The binder covered a largely helical surface of a TPR-like protein from Dothideomycetes, where tryptophans and charged side chains lay beside short glycine-containing loops. Every structure and effect described here was predicted by a model, and none was checked in the lab.

Target sequence: MANLASTYRNQGRWKEAGELEVQVMETSVRVLGEEHPDTLTSMNNLSSTYKDQGRWKEAEGLEVQVMETRNRVLGSEHPSMLTSIANLASTLWNQGRWKEAEELDVQVMETRKRVLGDEHPDTLTSMNNLAFTLKG

The starting design, a 94-residue minibinder: SDEDKRYFFRQMRNFFARLQNLSEEQRKHQVKQFFTNEETVRNILEYFDDPDERRLLESFFREARSLIESGDPDFVDEIERLFERLAEEIERLQ

In silico complex, binder last:
Amino acid sequence: MANLASTYRNQGRWKEAGELEVQVMETSVRVLGEEHPDTLTSMNNLSSTYKDQGRWKEAEGLEVQVMETRNRVLGSEHPSMLTSIANLASTLWNQGRWKEAEELDVQVMETRKRVLGDEHPDTLTSMNNLAFTLKG
Amino acid sequence: SDEDKRYFFRQMRNFFARLQNLSEEQRKHQVKQFFTNEETVRNILEYFDDPDERRLLESFFREARSLIESGDPDFVDEIERLFERLAEEIERLQ
Repeated sequence: MANLASTYRNQGRWKEAGELEVQVMETSVRVLGEEHPDTLTSMNNLSSTYKDQGRWKEAEGLEVQVMETRNRVLGSEHPSMLTSIANLASTLWNQGRWKEAEELDVQVMETRKRVLGDEHPDTLTSMNNLAFTLKG
Repeated sequence: SDEDKRYFFRQMRNFFARLQNLSEEQRKHQVKQFFTNEETVRNILEYFDDPDERRLLESFFREARSLIESGDPDFVDEIERLFERLAEEIERLQ
């Protein structure tokens, strides 16, 4: 089911992918629970499909839920948590909420610099993303 | 307000620059999703306080949407050209 949804996404069939992804997520919540890593992955997959459909608010809702769960379970500086914040920033940017997105991107970059160092690939990615945002 | 205008132009230039890394089909998809989302456009308009500049910006988004909805096969390039004209028009109001 998840592999078929991924195939549909690659073909641009976002409505069909979304229908399968909702089923996968709902099953994962029921069988594995809301905090299970596979459940969080299913929420991220559905969020990606919503973004491809231009459904930014629905994507934001799932991404906030994943982010809040990861913060509680893994902590605010865990790599998965930082990725969740970066994902949320991207979703906000596409809604035209650019100053909010920048605040989150700065938070991620500063944390990655402190935890991983200035030369770490993830830190460089954060710095590059902000450089695009800050270039005039 | 001048800071907000510079920020707007920076973000839009970054949007167009990022499109260069995508296939033609992906570029068209991203442009459609961005320029036809009414909430996105409303949030972006808040970066401009001056009524004349807001009218220019509203006209830009309206024309971009019209190009997309008319099925113009070159709408990505046309919208980028409209954006550059918007930048020139805003500069002239200075």

Substitutions always refer to the binder, and the residues they contact belong to the target.

The first trial combined Arg10Ile and Ile44Val. Arg10, in helix 1, had lain along the target's Thr133 to Gly136 and hydrogen-bonded to the Leu134 backbone, while Ile44, in helix 3, had rested against Gly96 and Trp98. The substitutions sharply reduced predicted affinity, and the model could not place the binder reliably. Losing arginine's reach and hydrogen bonding or trimming a hydrophobic contact could each have been responsible.

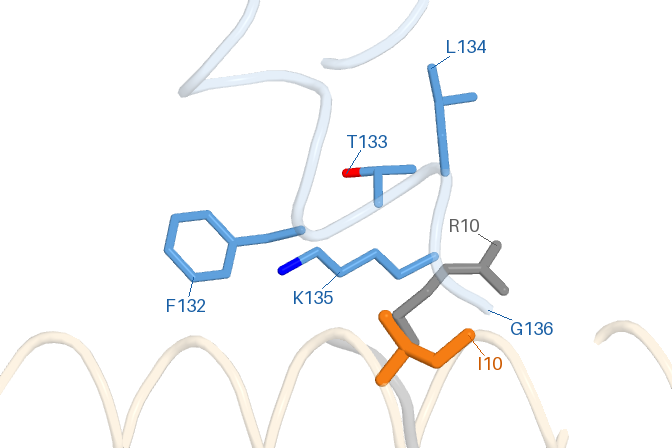
Arg10Ile beside the target's Phe132 to Gly136, with the old side chain gray, the new one orange and target residues blue. Only one of the repeated predictions is pictured each time, with dashes for its possible hydrogen bonds; a bond that most other predictions lack is treated as absent in the text.

Trial 2 made Gln33Leu in helix 2, where the glutamine had hydrogen-bonded to the backbone of the target's Gly54. This made for a better binder in the model. Leucine nestled against Asp52, Gly54 and Trp56, suggesting that covering this patch with a nonpolar side chain was worth more than an exposed hydrogen bond. Leu33 was carried forward.

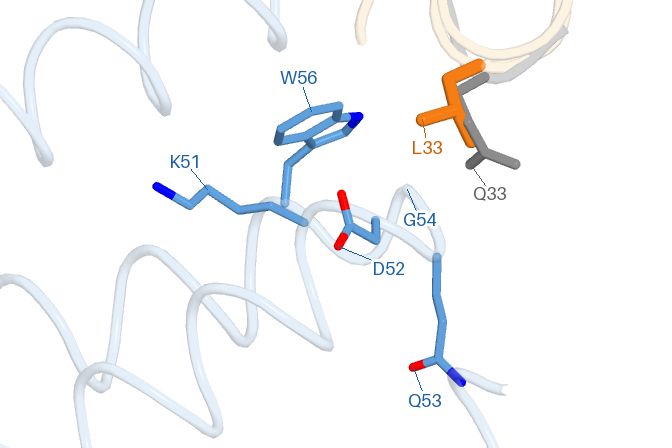
Gln33Leu with the target's Asp52, Gly54 and Trp56.

Trial 3 paired Gln11His with Phe34Ile. Gln11, in helix 1, had hydrogen-bonded to the target's Trp93 and touched Trp98, and Phe34, in helix 2, had leaned on Trp93. Our calculations indicated that the pair disfavored complex formation relative to the best design so far. Histidine kept the hydrogen bond and contacted both tryptophans and Thr133, whereas isoleucine left Trp93 for Asn94. The lost aromatic contact was a plausible cause, though this trial could not separate the two changes.

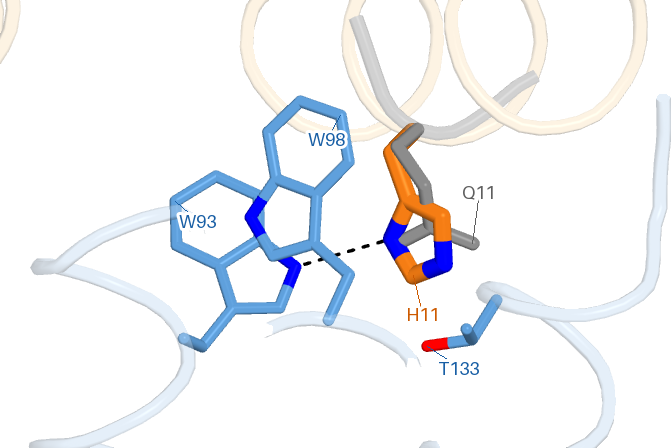
Gln11His with the target's Trp93, Trp98 and Thr133.

Trial 4 was Tyr7Phe in helix 1. The tyrosine had sat against the target's Trp98, Lys99 and Glu102, hydrogen-bonding to Glu102 and the Trp98 backbone. Per the model, the change probably did not alter affinity much. Phenylalanine lost the hydrogen bonds but kept the same neighbors, so the ring seemed to matter more than the hydroxyl. It was not adopted on this showing.

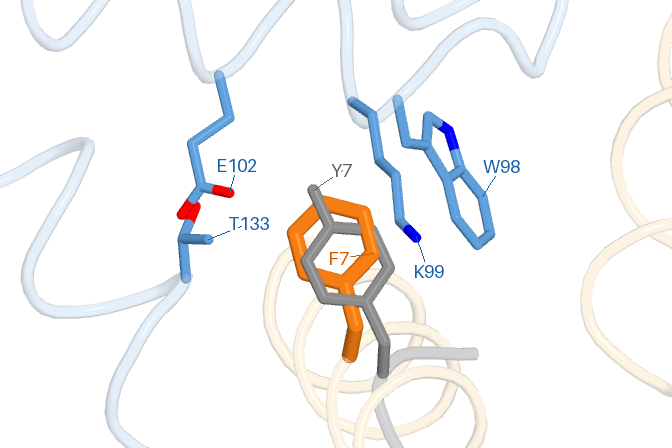
Tyr7Phe with the target's Trp98, Lys99 and Glu102.

Trial 5 introduced Thr40Asn and Tyr47His in helix 3. Thr40 had hydrogen-bonded to the target's Asn94 backbone and touched Gln95, and Tyr47 had lain against Trp98 and Lys99. Our model suggested that the pair severely hindered recognition, and it gave no dependable binding arrangement. Asparagine lacks threonine's methyl group and histidine is smaller and more polar than tyrosine, so either might have loosened the fit.

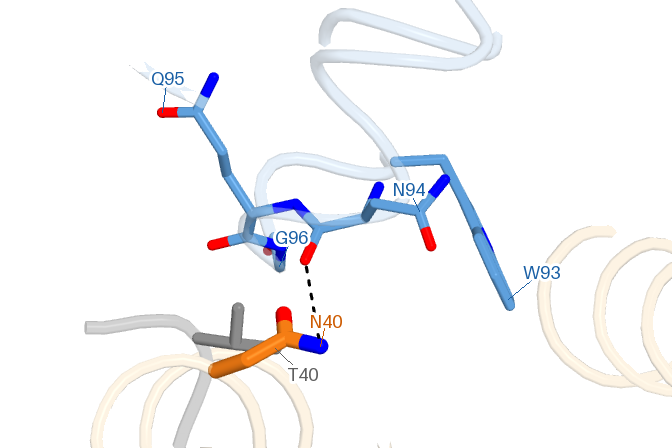
Thr40Asn with the target's Trp93 to Gly96.

Trial 6 tested Phe8Thr and Met12Leu, at two helix 1 positions that bordered the target's Trp98. The substitutions were roughly neutral with respect to predicted affinity and were not kept. Both new side chains still reached Trp98, suggesting some freedom in how this side of the tryptophan was covered.

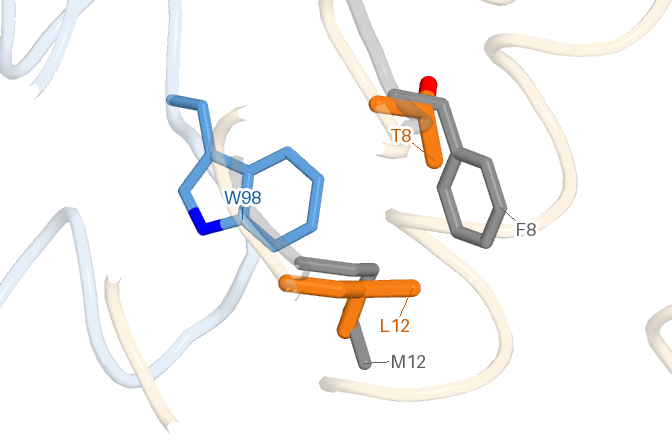
Phe8Thr and Met12Leu with the target's Trp98.

Trial 7 combined Phe8Gln with Asn43Gln. Phe8 had touched the target's Trp98, while Asn43, in helix 3, had hydrogen-bonded to the Gln95 backbone and rested on Gly96. The predicted result was a much worse binder. Gln8 still met Trp98, but Gln43 only grazed Gln95, Gly96 and Arg97, and the binder's Asp4, Phe34 and Ile44 also lost contacts. An extra methylene may have put the amide at 43 out of register with the backbone, although a polar residue at 8 could have contributed.

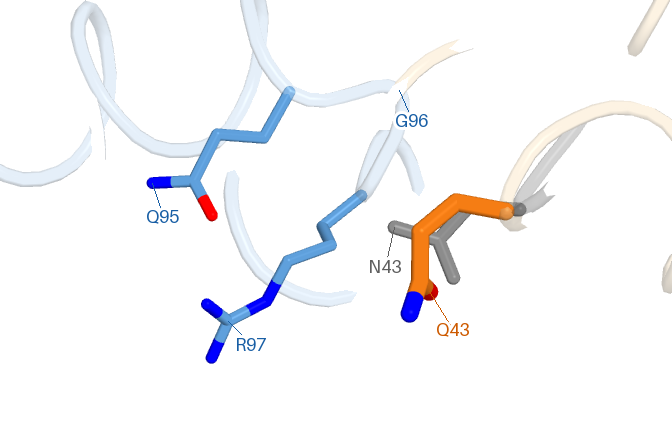
Asn43Gln with the target's Gln95, Gly96 and Arg97.

Trial 8 made Asp4Gln and Asn37Phe. Asp4, in helix 1, had formed a salt bridge with the target's Lys99, and Asn37, in a loop, had just brushed Gly54 and Trp56. Our calculations indicated that the pair strongly disfavored complex formation. Gln4 had no lasting partner, and Phe37 settled against Trp56 and Gln95 while the binder's Tyr47 came away from Lys99. The lost charge or the added bulk in the loop may have outweighed the new aromatic contact.

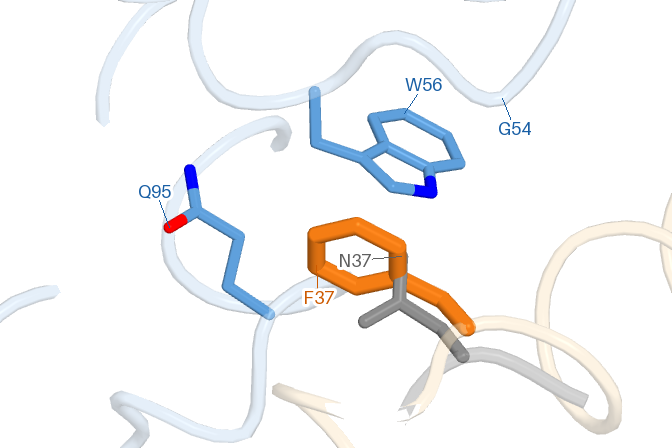
Asn37Phe with the target's Gly54, Trp56 and Gln95.

Trial 9 paired Gln11Arg with Phe75Tyr. Gln11 had engaged the target's Trp93 and Trp98, whereas Phe75, in helix 5, had no regular contact. Per the model, the pair probably lowered affinity a great deal. Arginine touched Trp93 and formed a salt bridge with Asp105, but the binder shifted: its Tyr7 lost its hydrogen bonds, and its Asp4 approached the like-charged Glu102. The long arginine may have been accommodated only by displacing helix 1, though an effect of Tyr75 was not excluded.

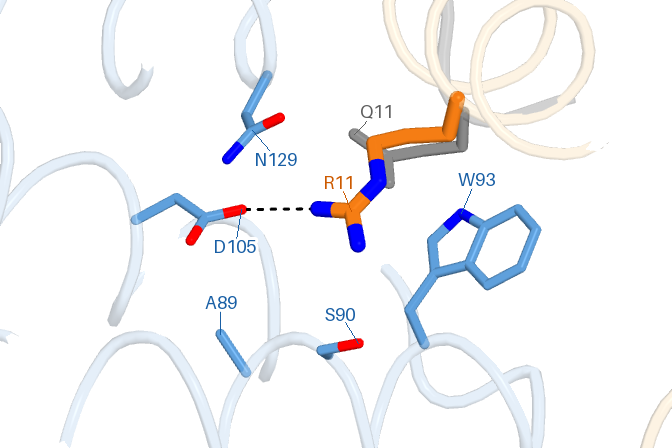
Gln11Arg with the target's Trp93, Asp105 and Asn129, the old binder laid onto the new pose.

Trial 10 brought Tyr7Phe and Gln11His together, replacing the hydrogen-bond partners of the target's Glu102 and Trp93, both of which also touched Trp98. Our model suggested that the combination enhanced recognition. Phe7 kept its ring contacts, and His11 lay against both tryptophans while hydrogen-bonding to Trp93 and Glu102. The binder's Arg10 gained a salt bridge with Glu102 and its Tyr47 gained bonds to the Gly96 and Trp98 backbone, while the Asp4 salt bridge disappeared.

Since Tyr7Phe alone had been neutral, histidine was probably needed for the gain, perhaps helped by the missing hydroxyl freeing Glu102 for new partners. Both substitutions joined Leu33 in the best design so far.

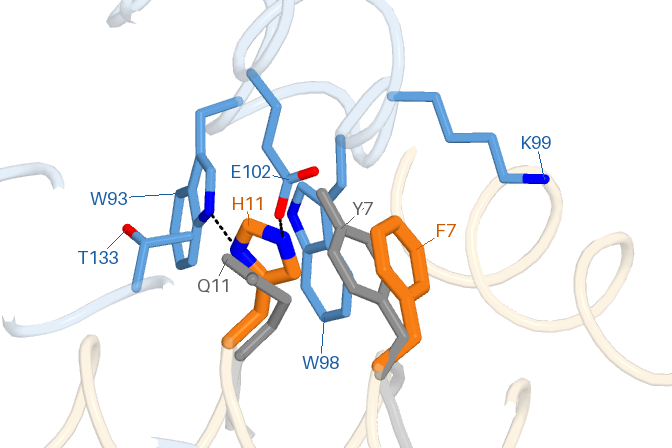
Tyr7Phe and Gln11His with the target's Trp93, Trp98 and Glu102.

Trial 11 made His29Asn and Phe34Ile in helix 2. His29 had hydrogen-bonded to the target's Asp52 backbone, and Phe34 by now touched both Trp93 and Trp98. The substitutions greatly reduced predicted affinity. Asn29 scarcely reached Asp52, and Ile34 traded both tryptophans for Asn94, so weakening two contacts on one helix may have compounded the damage.

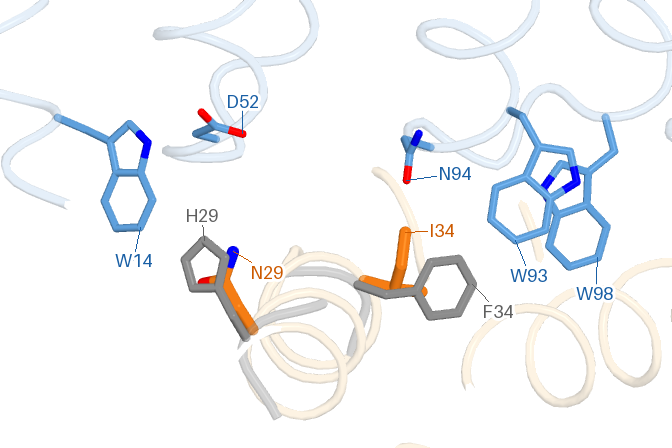
Phe34Ile and His29Asn with the target's Asp52, Trp93, Asn94 and Trp98.

Trial 12 combined Phe34Ile, at the position touching both target tryptophans, with Asp72Asn, at a loop position without a consistent partner. This made for a worse binder in the model. Ile34 met Trp93 and Asn94 but not Trp98, and the binder's Leu33 slipped off Gly54. Asn72 remained unengaged, which pointed toward position 34.

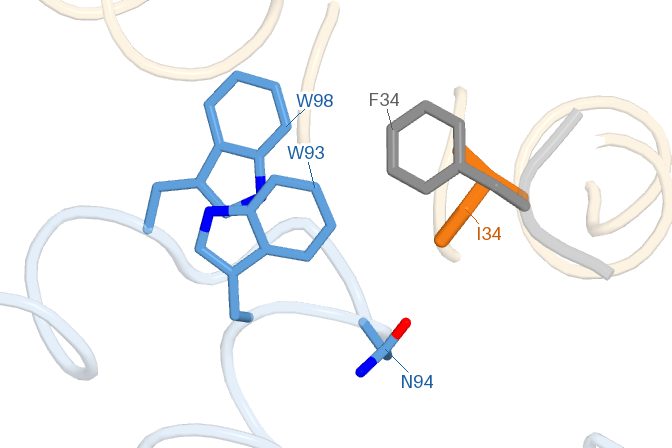
Phe34Ile with the target's Trp93, Asn94 and Trp98.

Trial 13 was Thr40Leu, replacing the residue that touched the target's Gln95 and hydrogen-bonded to the Asn94 backbone. Our calculations indicated that it disfavored complex formation. Leucine touched Asn94 without the hydrogen bond, and the binder's Tyr47 lost its bonds to Gly96 and Trp98. A compact hydroxyl-bearing side chain seemed to seat helix 3 best, consistent with the earlier result involving asparagine.

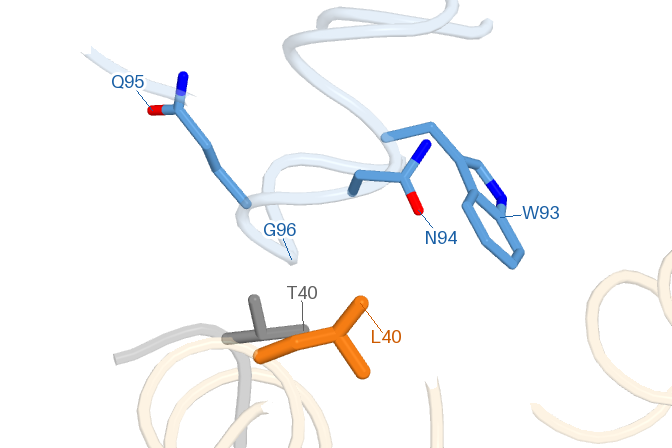
Thr40Leu with the target's Asn94, Gln95 and Gly96.

Trial 14 paired Phe9Val with His29Asn. Phe9, in helix 1, had no persistent target contact, while His29 had bonded to the Asp52 backbone. Per the model, the pair probably left affinity about the same, and it was not kept. Val9 stayed clear of the target and Asn29 again hardly met Asp52, so that hydrogen bond appeared dispensable with Phe34 in place.

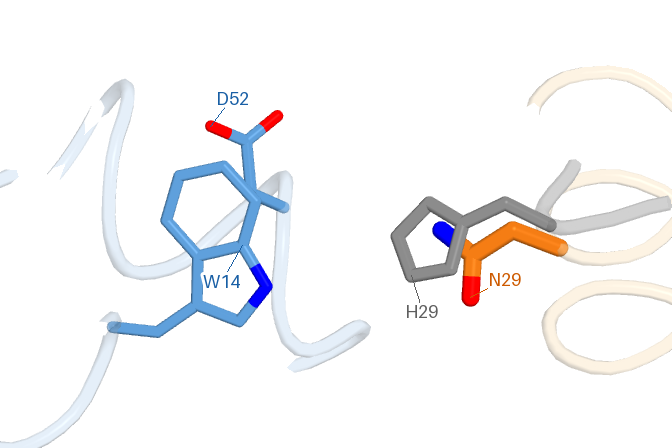
His29Asn with the target's Trp14 and Asp52.

Trial 15 put Phe34Ile, beside the target's tryptophans, together with Glu38Pro, at a helix 3 position outside the interface. Our model suggested that this hindered recognition. Pro38 found no partner, Ile34 missed Trp98, and the binder's His11 lost its ring contact with Trp93. The tryptophans again looked less well covered, while proline's own effect remained unclear.

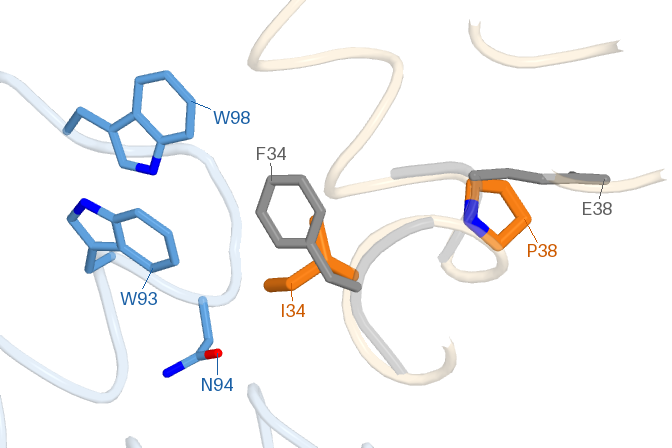
Phe34Ile and Glu38Pro with the target's Trp93, Asn94 and Trp98.

Trial 16 tested Phe34Ile alone, removing the ring that touched the target's Trp93 and Trp98. The substitution reduced predicted affinity. Isoleucine reached Trp93 and Asn94 but not Trp98, and the binder's Leu33 and Tyr47 lost their contacts with Gly54 and Gly96, respectively. This isolated a cost at position 34, probably because a short, branched side chain could not span both tryptophans. The Asp4 salt bridge to Lys99 returned without making up for it.

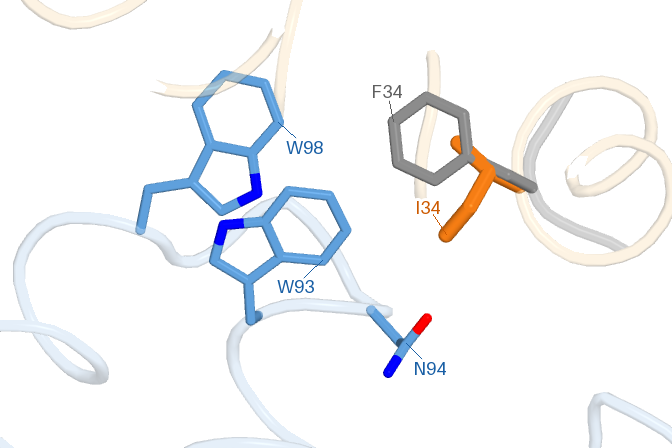
Phe34Ile with the target's Trp93, Asn94 and Trp98.

Trial 17 made Ser66Asp in helix 4, where the serine had stood clear of the target. The predicted result was an essentially unchanged binder, and the substitution was not kept. Aspartate also made no contact, so its charge was probably too distant to matter.

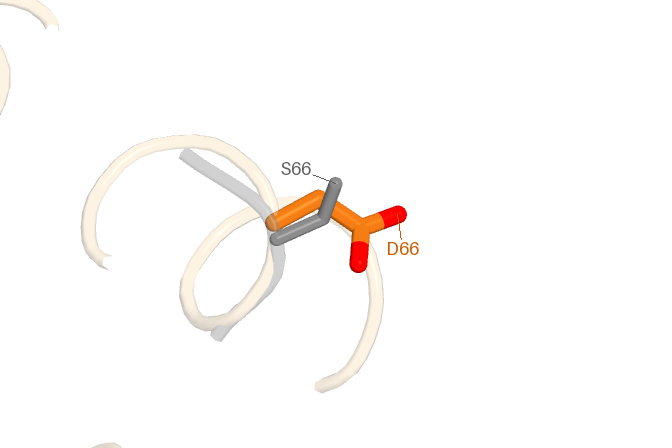
Ser66Asp, with no target residue close enough to be drawn.

Trial 18 combined Phe34Ile with Arg65Lys. Phe34 had touched both target tryptophans, and Arg65, in helix 4, had been outside the interface. Our calculations indicated that the pair disfavored complex formation. Ile34 contacted only Asn94 and Lys65 remained unengaged, so the isoleucine was probably enough to explain the loss.

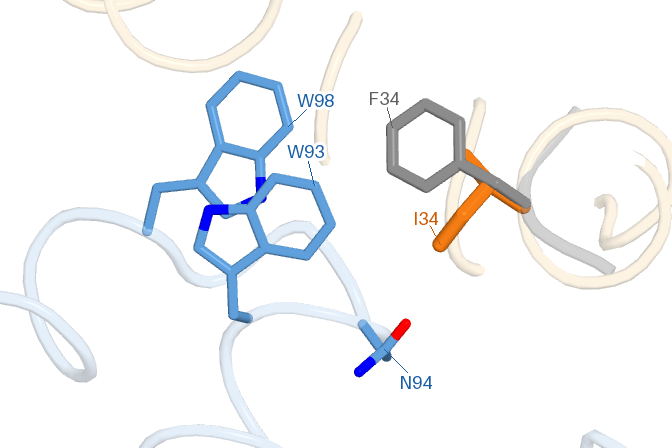
Phe34Ile with the target's Trp93, Asn94 and Trp98.

The best design overall came from trial 10 and carried Tyr7Phe, Gln11His and Gln33Leu. It was predicted to be a far better binder than the starting design, with a confidently modelled interface.

Final sequence: SDEDKRFFFRHMRNFFARLQNLSEEQRKHQVKLFFTNEETVRNILEYFDDPDERRLLESFFREARSLIESGDPDFVDEIERLFERLAEEIERLQ

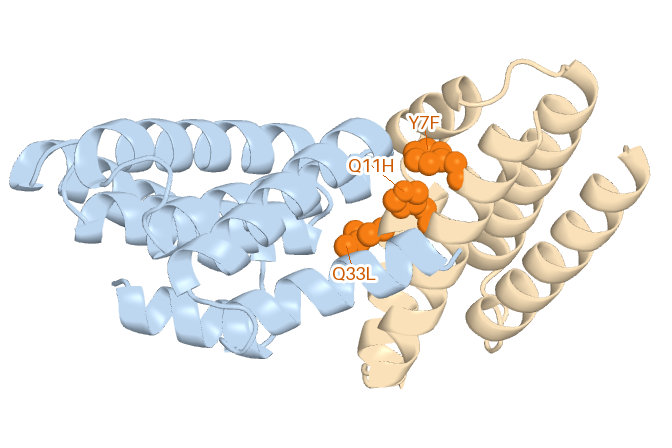
The whole final complex, with the target pale blue, the binder pale orange and the side chains that differ from the start as orange spheres.

Taken together, the predictions favored enclosing the target's Trp93 and Trp98 with rings and nonpolar side chains. Binder position 34 preferred phenylalanine to isoleucine, and Phe7 with His11 combined ring contacts with hydrogen bonds to Trp93 and Glu102, supported by the Arg10 salt bridge. Phe15, Ile44 and Tyr47 added to that enclosure, while positions 8 and 12 tolerated threonine and leucine.

Along the target's Asn94 to Lys99 backbone, the predictions favored keeping the hydrogen bonds from Thr40, Asn43 and Tyr47, though only position 40 was tested alone. Near the target's Gly54, they preferred leucine at 33 to glutamine. They argued against isoleucine at 34 and leucine at 40 and, less certainly because these came in pairs, against arginine at 11, glutamine at 43, a bulky ring at 37 or shortening the side chains at 10, 44 and 47. A new salt bridge or aromatic contact was not enough when established contacts were lost along with it.